User: What is the target?

Model: It is a STAS domain-containing protein from Planctomycetota. The sequence studied may be a single domain of it.

User: Here are the starting sequences.

Target: MNFSHEIFGDVAVVHAPDELTEAQVPALMDTCDRLGFAQVVLELDSTEVMDSAALTALLDLDDALAAKGGALKLATSNPINRQILRLTRIDQRILVFDSLVDAVKSFR

Starting minibinder, 72 residues: SEEEEEIIAKFTPEQKEVLKILMDFFVRFWNRQRRKIKKLGSEEAEELEEKFTEYMVREFDRMWEEFVEEVR

Folding the sequences together gives this model.
């Protein structure tokens, strides 16, 4: 698998690499698809680069998880990542948490 | 425009990179929604496309203003 991950009950935590761009989108989607969880937290604290294709893929992934009765949630305190998510208004469609623990707990 | 170019010229390389990401995202989102609207066909699609264009122009202007304010 291309993305590292952990399982916490019925929640899958997926760790994004330092570069999350169009080249990494297939691996992100394959990882989430193989895991088969409806409740996914994508951890972005190590991610320094995102492009428009990756941001669009987050919306697509959230849609796919919602179709299974779940959701995508994001965890990052990186101020650049937070700025991008805010200005794109992705944070109005996908919940963003400062900490991974809070994101996982939010599914309870 | 020349005013926008002068503002952008004062941005750091990091700020220019963030702006590029934001602009690329809005264009990608806009084009994907236009394709969905075209699939509806007929007169309904034309009216919806016009309203969506107005919406996207407003959202782009708001994003620009917010980004510029945060850079200051």
């Amino acid at each position: 698998m291309n993305f590292s991950h952990e399982i916490f009950g019925d929640v899958a935590v997926v760790h994004a690499p330092d570069e999350l761009t169009e080249a990494q989108v297939p691996a992100l989607m394959d990882t989430c698809d193989r895991l088969g969880f409806a409740q996914v937290v994508l951890e972005l604290d190590s991610t320094e680069v995102m492009d428009s294709a990756a941001l669009t893929a987050l919306l697509d992934l959230d849609d796919a998880l919602a179709a299974k009765g779940g959701a995508l949630k994001l965890a990052t305190s990186n101020p650049i990542n937070r700025q991008i998510l805010r200005l794109t208004r992705i944070d109005q469609r996908i919940l963003v948490f400062d900490s991974l623990v809070d994101a996982v707990k939010s599914f309870r | 425009s020349e005013e926008e170019e002068e503002i952008i010229a004062k941005f750091t390389p990091e700020q220019k990179e963030v702006l590029k990401i934001l602009m690329d995202f809005f264009v990608r989102f806009w084009n994907r929604q236009r394709r969905k609207i075209k699939k509806l066909g007929s007169e309904e699609a034309e009216e919806l496309e016009e309203k969506f264009t107005e919406y996207m122009v407003r959202e782009f202007d708001r994003m620009w203003e917010e980004f510029v304010e945060e850079v200051r």

Where is the site?

Model: The binder's second and third helices face a mostly helical surface, spanning roughly target residues 50 to 63 and 80 to 93. There, hydrophobic Leu55, Leu59, Ile84 and Leu87 lie alongside charged Asp60, Arg86 and Arg89. All structures and outcomes here are computed predictions, with nothing measured in an assay. Each variant is built on and compared with the incumbent, the best design so far.

User: Give me a call on I8V: keep, cut, or indifferent?

Model: Keep; predicted binding improves, making this the incumbent. Neither isoleucine nor valine at this first-helix position steadily touches the target, so the effect is presumably indirect. Elsewhere, binder Phe26 meets target Thr88, and binder Arg62 hydrogen-bonds to Leu87's backbone and rests against Arg89, while binder Glu66 loses its salt bridge to Arg89.

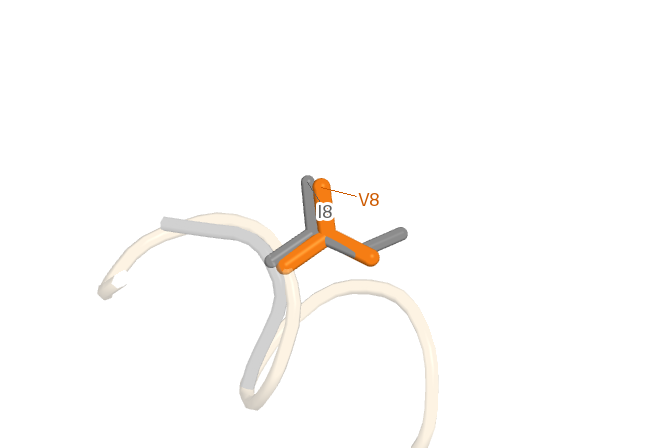
I8V, with the old side chain gray and the new one orange; target residues, blue in these close-ups, are too distant to appear. In every panel, a dashed line is a polar contact in that particular model; the discussion ignores those that don't recur across predictions.

User: Does the binder bind the target better with R32K/E66D/E70N?

Model: No, it is predicted to be far worse, with no reliable placement. In the incumbent, binder Arg32 pairs with target Asp60, Glu66 leans on Leu87, and Glu70 bonds to Gln83 and Arg86. Shorter side chains and a lost charge may disrupt these links, but no single substitution can be blamed.

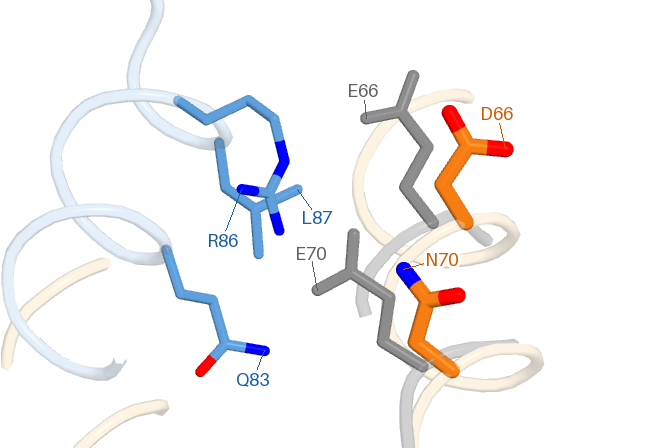
E70N/E66D overlaid on the incumbent's pose, with target Gln83, Arg86 and Leu87.

User: Does D24A weaken or strengthen binding?

Model: It weakens predicted binding greatly, leaving the pose uncertain. Binder Asp24, in the second helix, only grazes target Ser52, so its contacts don't explain such a loss.

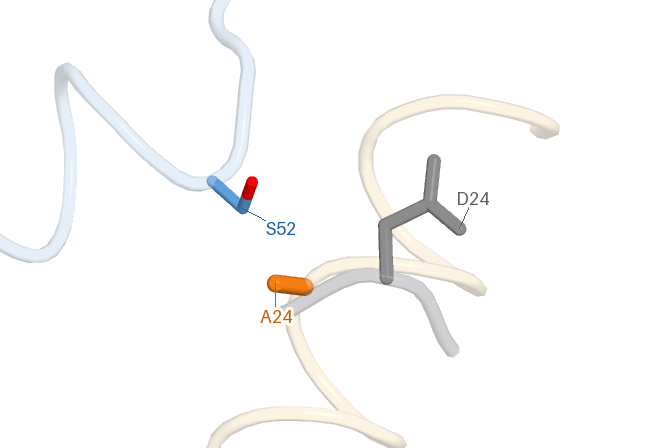
D24A beside target Ser52.

User: Keep or cut I21Y/E66V?

Model: Cut; modelled binding is far worse, without a dependable pose. Binder Ile21 fits against target Asp51 and Ile84, where a tyrosine ring may be too bulky. Valine at 66 also shortens a side chain that reaches target Leu87, so either could be responsible.

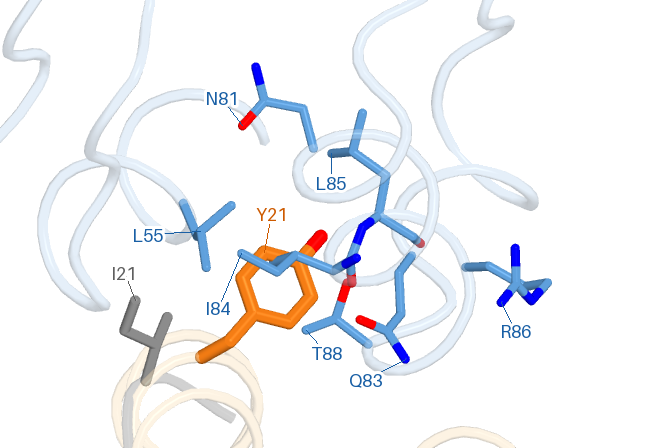
I21Y overlaid on the incumbent's pose, with target residues including Leu55, Ile84 and Thr88.

User: Is binding better with D24A/E44D/R58E?

Model: No, the prediction is far worse, and again the binder has no clear placement. Binder Glu44 and Arg58, in the third helix, have no lasting target contacts. D24A does comparable damage alone, so this says little about the other two.

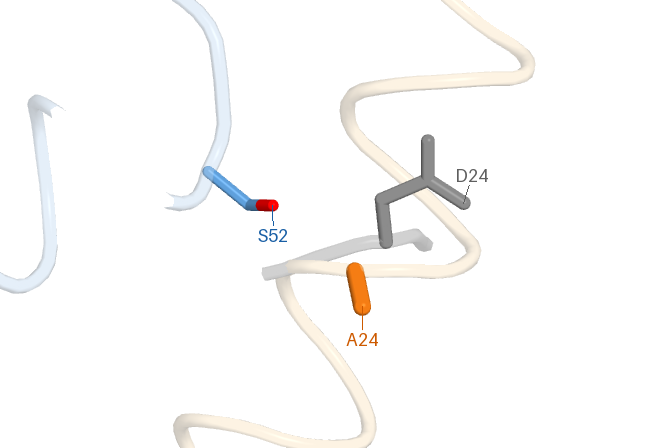
D24A near target Ser52.

User: Does I21V/F26Y/E50A/E70D weaken or strengthen binding?

Model: It strengthens predicted binding and becomes the incumbent. Binder Tyr26 retains phenylalanine's contact with target Thr88 and adds a hydrogen bond to Leu87's backbone, plausibly through its hydroxyl. The smaller Val21 keeps target Asp51 but loses Ile84. Binder Asp70 preserves the bonds to Gln83 and Arg86, Glu66 now also pairs with Arg86, and position 50 stays off the interface. The new hydrogen bond is an appealing explanation, though it isn't isolated.

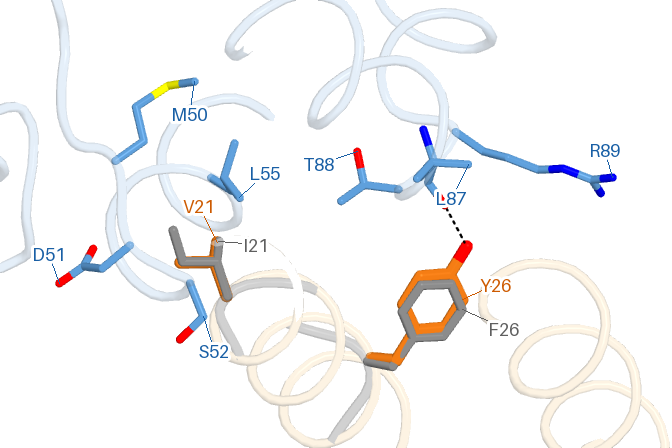
I21V/F26Y with target residues including Asp51, Leu87 and Thr88.

User: What's your call on L22R/E59L/R62H?

Model: Cut; computed binding is far worse, with no trustworthy pose. Binder Leu22 covers target Ile84 and Leu87, a hydrophobic patch likely to suit arginine poorly. The variant also removes binder Glu59, which pairs with target Arg89, and Arg62, which bonds to Leu87's backbone. Any of these could matter.

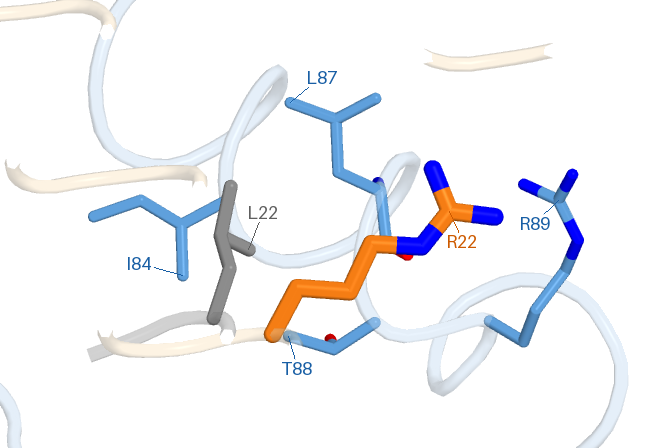
L22R with target Ile84, Leu87, Thr88 and Arg89.

User: Does the binder do better with D24Q/F25Y?

Model: No, far worse in the prediction, which cannot settle on a pose. Binder Phe25 nestles among target Leu55, Leu59, Thr88 and Ile90, where a hydroxyl might be crowded or lack a partner. But the variant also loses Asp24, already a sensitive position, so tyrosine's share is unclear.

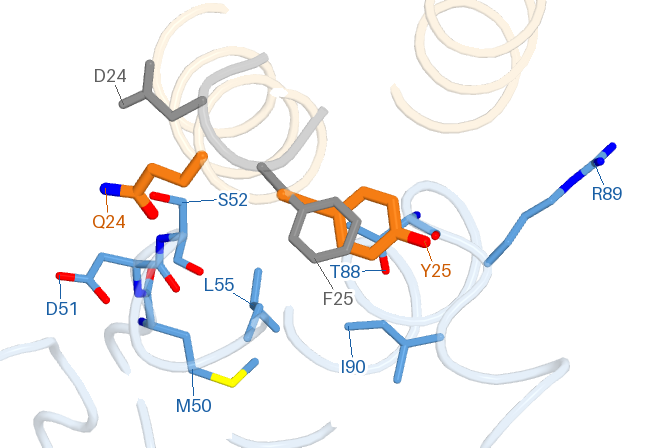
F25Y/D24Q overlaid on the incumbent's pose, with target residues including Ser52, Leu55, Thr88 and Ile90.

User: Does V18I/N31E/Q33E weaken or strengthen binding?

Model: It strengthens modelled binding and takes over as incumbent. Binder Ile18, like valine, only brushes target Ile80, Gln83 and Ile84, and positions 31 and 33 make no regular target contact before or after. Their neighbors shift: binder Phe29 meets target Leu59, while Arg28 and Arg32 leave Thr56. Arg32 gains a salt bridge to target Asp63, though it nears the like-charged Arg93. The benefit may come from this rearrangement.

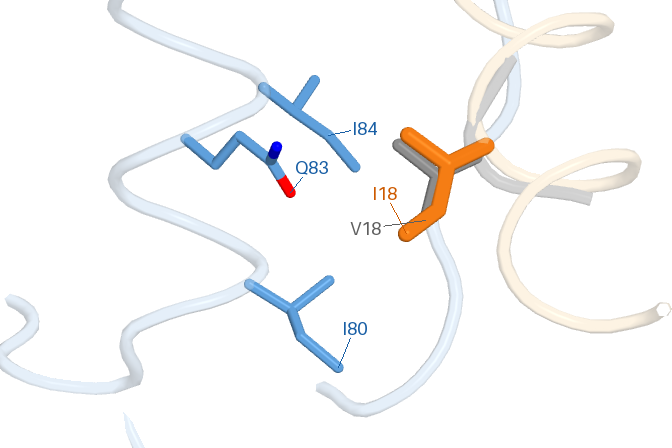
V18I with target Ile80, Gln83 and Ile84.

User: Keep, cut, or indifferent on R28F/F29V?

Model: Cut; predicted binding worsens. Binder Arg28 hydrogen-bonds to target Ser52 and lies against Ala53, whereas phenylalanine cannot form that bond and touches Thr56 instead. Val29 loses the ring's contacts with target Leu59 and Arg93, probably for lack of reach. Binder Arg32 also loses its bridge to Asp63.

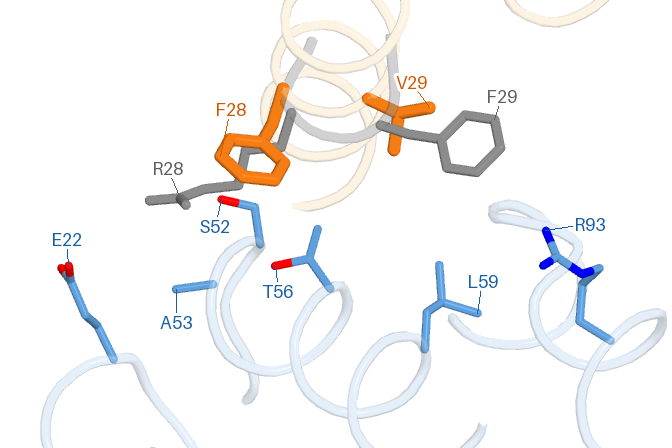
R28F/F29V with target residues including Ser52, Ala53, Thr56, Leu59 and Arg93.

User: Is binding better with I18H/R32K/R62K/D70E?

Model: No, it is expected to be worse. Binder Lys32 keeps target Asp60 and touches Thr56 but loses Asp63; arginine's broad guanidinium group may span these acids better. Lys62 gives up the hydrogen bond to Leu87's backbone and hardly reaches Arg89. His18 only skims target Ile80, and Glu70 keeps aspartate's partners. The lysines are plausible, unproven causes.

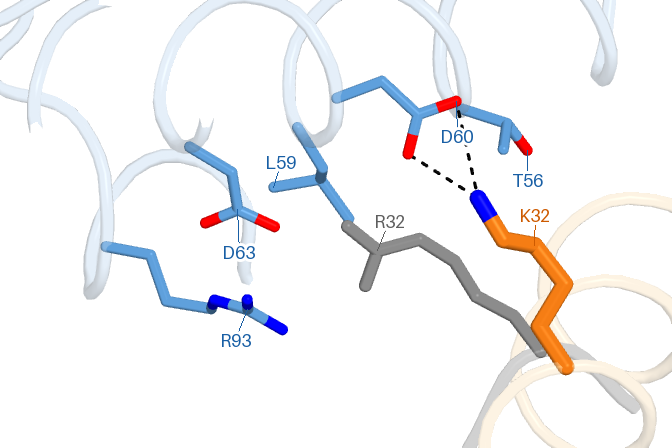
R32K with target residues including Thr56, Asp60 and Asp63.

User: Does L48Q/R58V/F67Y weaken or strengthen binding?

Model: Neither; predicted binding is about steady, so the incumbent stays. Binder Tyr67, in the third helix, keeps phenylalanine's contact with target Leu87 and adds Gln83, while Ile18 settles against Ile80. Positions 48 and 58 remain off the interface. The added contacts bring no net gain here.

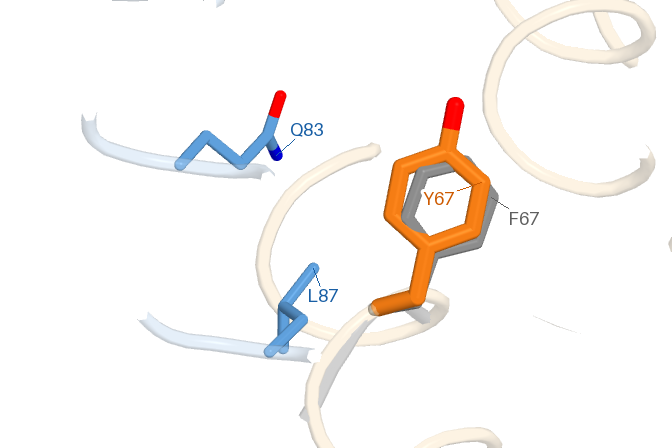
F67Y with target Gln83 and Leu87.

User: Give me a call on S42G/F67Y.

Model: Keep; computed binding improves, and this is the new incumbent. Binder Tyr67 again adds target Gln83 to Leu87, and Ile18 again meets Ile80. Binder Glu66 regains its bridge to Arg89, while Arg62 stops resting against that residue. Position 42 lies in a loop and has no steady target contact as serine or glycine. Glycine may ease the turn, or the previous variant's other substitutions may have masked a benefit from tyrosine.

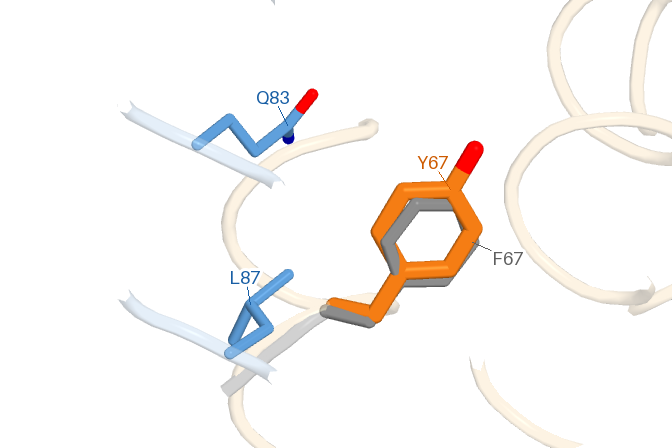
F67Y beside target Gln83 and Leu87.

User: Does the binder bind better with D24L/Y67T?

Model: No, the prediction is far worse. Binder Leu24 grazes target Ser52 just as aspartate does. The small Thr67 loses Gln83 and scarcely reaches Leu87, and the surrounding packing loosens: binder Ile18, Leu22 and Met63 lose target Ile80, Ile84 and Leu87, respectively. Losing the ring may contribute, but so may losing Asp24.

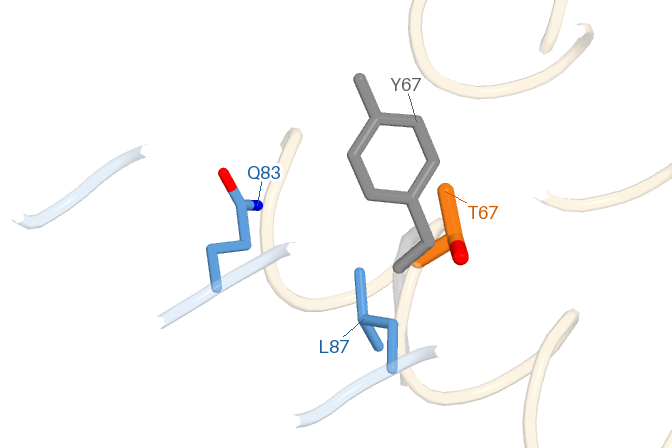
Y67T with target Gln83 and Leu87.

User: Does V21I/Y26F/R28N/E59M weaken or strengthen binding?

Model: It weakens predicted binding. Binder Phe26 touches target Thr88 but lacks tyrosine's bond to Leu87's backbone. Asn28 still hydrogen-bonds to Ser52, yet loses arginine's packing against Ser52 and Ala53. Met59 replaces the salt bridge to target Arg89 with simple contact, while Ile21 touches Asp51 as valine does. Several small losses may add up.

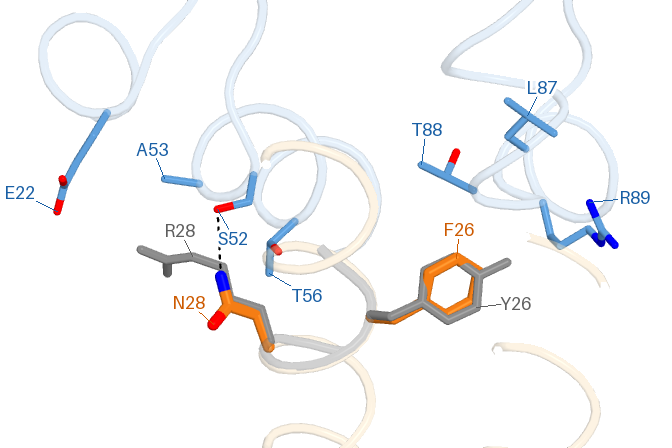
R28N/Y26F with target residues including Ser52, Ala53, Leu87 and Thr88.

User: Keep or cut L22K/F25M/E66K?

Model: Cut; modelled binding is far worse, with no credible placement. In the incumbent's pose, binder Lys22 would bring charge to target Ile84 and Leu87, and Met25 would replace the ring beside Leu55 and Leu59 with a flexible chain. Lys66 would face target Arg86 and Arg89, likely turning attraction into repulsion. Their separate costs are unknown.

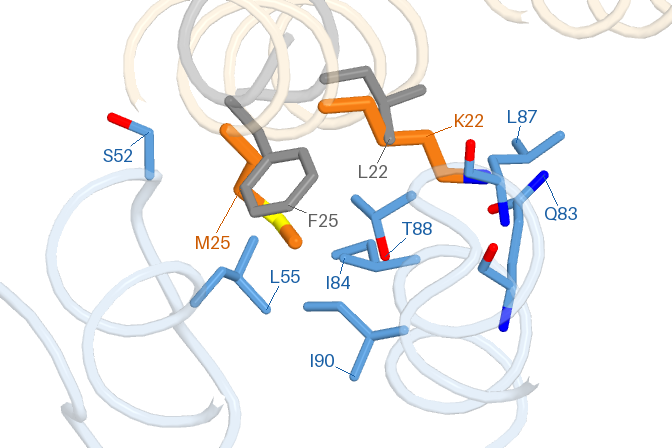
F25M/L22K overlaid on the incumbent's pose, with target residues including Leu55, Ile84, Leu87 and Ile90.

User: Is binding better with R28W/Y67L?

Model: No, it is predicted to be far worse. Binder Trp28, like the earlier phenylalanine, trades target Ser52 and Ala53 for Thr56. Leu67 makes only glancing contact with Gln83 and Leu87. Binder Leu22 also loses Ile84, and Glu66 its bridge to Arg89, although Arg62 gains contacts. As with Thr67, the ring may be missed, but neither variant isolates that.

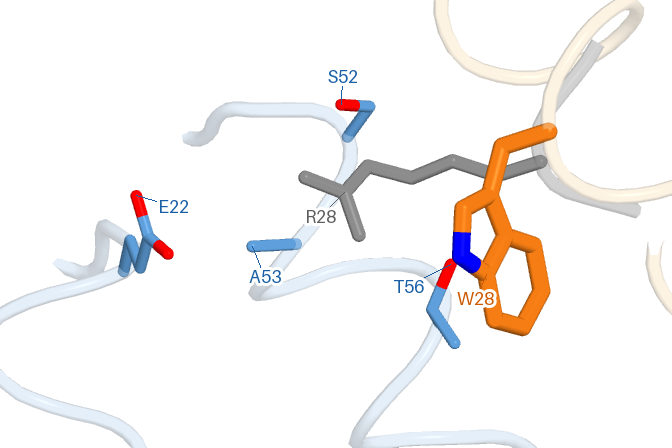
R28W with target Glu22, Ser52, Ala53 and Thr56.

User: Which design comes out best overall?

Model: The incumbent carrying I8V/V18I/I21V/F26Y/N31E/Q33E/S42G/E50A/F67Y/E70D. Its predicted binding is far better than the starting design's, and its interface is modelled with confidence.

Final sequence: SEEEEEIVAKFTPEQKEILKVLMDFYVRFWERERRKIKKLGGEEAEELEAKFTEYMVREFDRMWEEYVEDVR

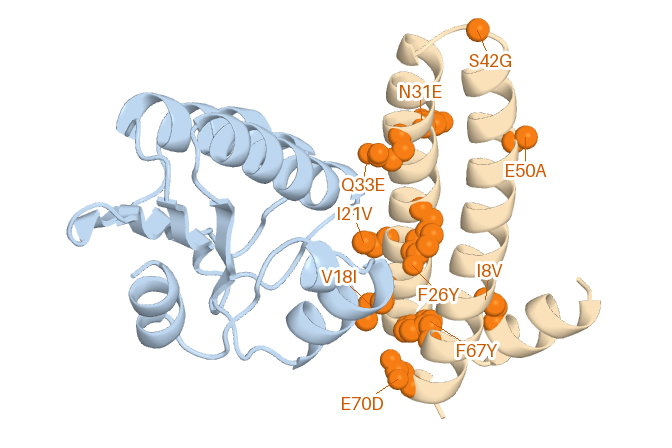
The final complex, with the target pale blue, the binder pale orange, and side chains that differ from the start as orange spheres.

User: What does this target want from a binder?

Model: The predictions favor a hydrophobic center with matched charges around it, though most evidence comes from combined substitutions. In the center, binder Phe25 sits among target Leu55, Leu59, Thr88 and Ile90, Leu22 covers Ile84 and Leu87, and Phe29 reaches Leu59. Aliphatic side chains at binder positions 18 and 21 meet Ile80 and Asp51. Tyrosine suits binder position 26, bonding to Leu87's backbone, and an aromatic ring suits 67, against Gln83 and Leu87.

Around that center, they favor binder Arg28 at target Ser52 and Ala53, Arg32 at Asp60 and Asp63, and acids at binder positions 59, 66 and 70 facing target Arg86 and Arg89. Binder Asp24 is worth keeping despite its faint contact, since every variant replacing it fares far worse.

The predictions argue against positive charge at binder positions 22 or 66, a bulky ring at 21 or 28, replacing Phe25, smaller non-aromatic side chains at 29 or 67, and lysine in place of Arg32 or Arg62.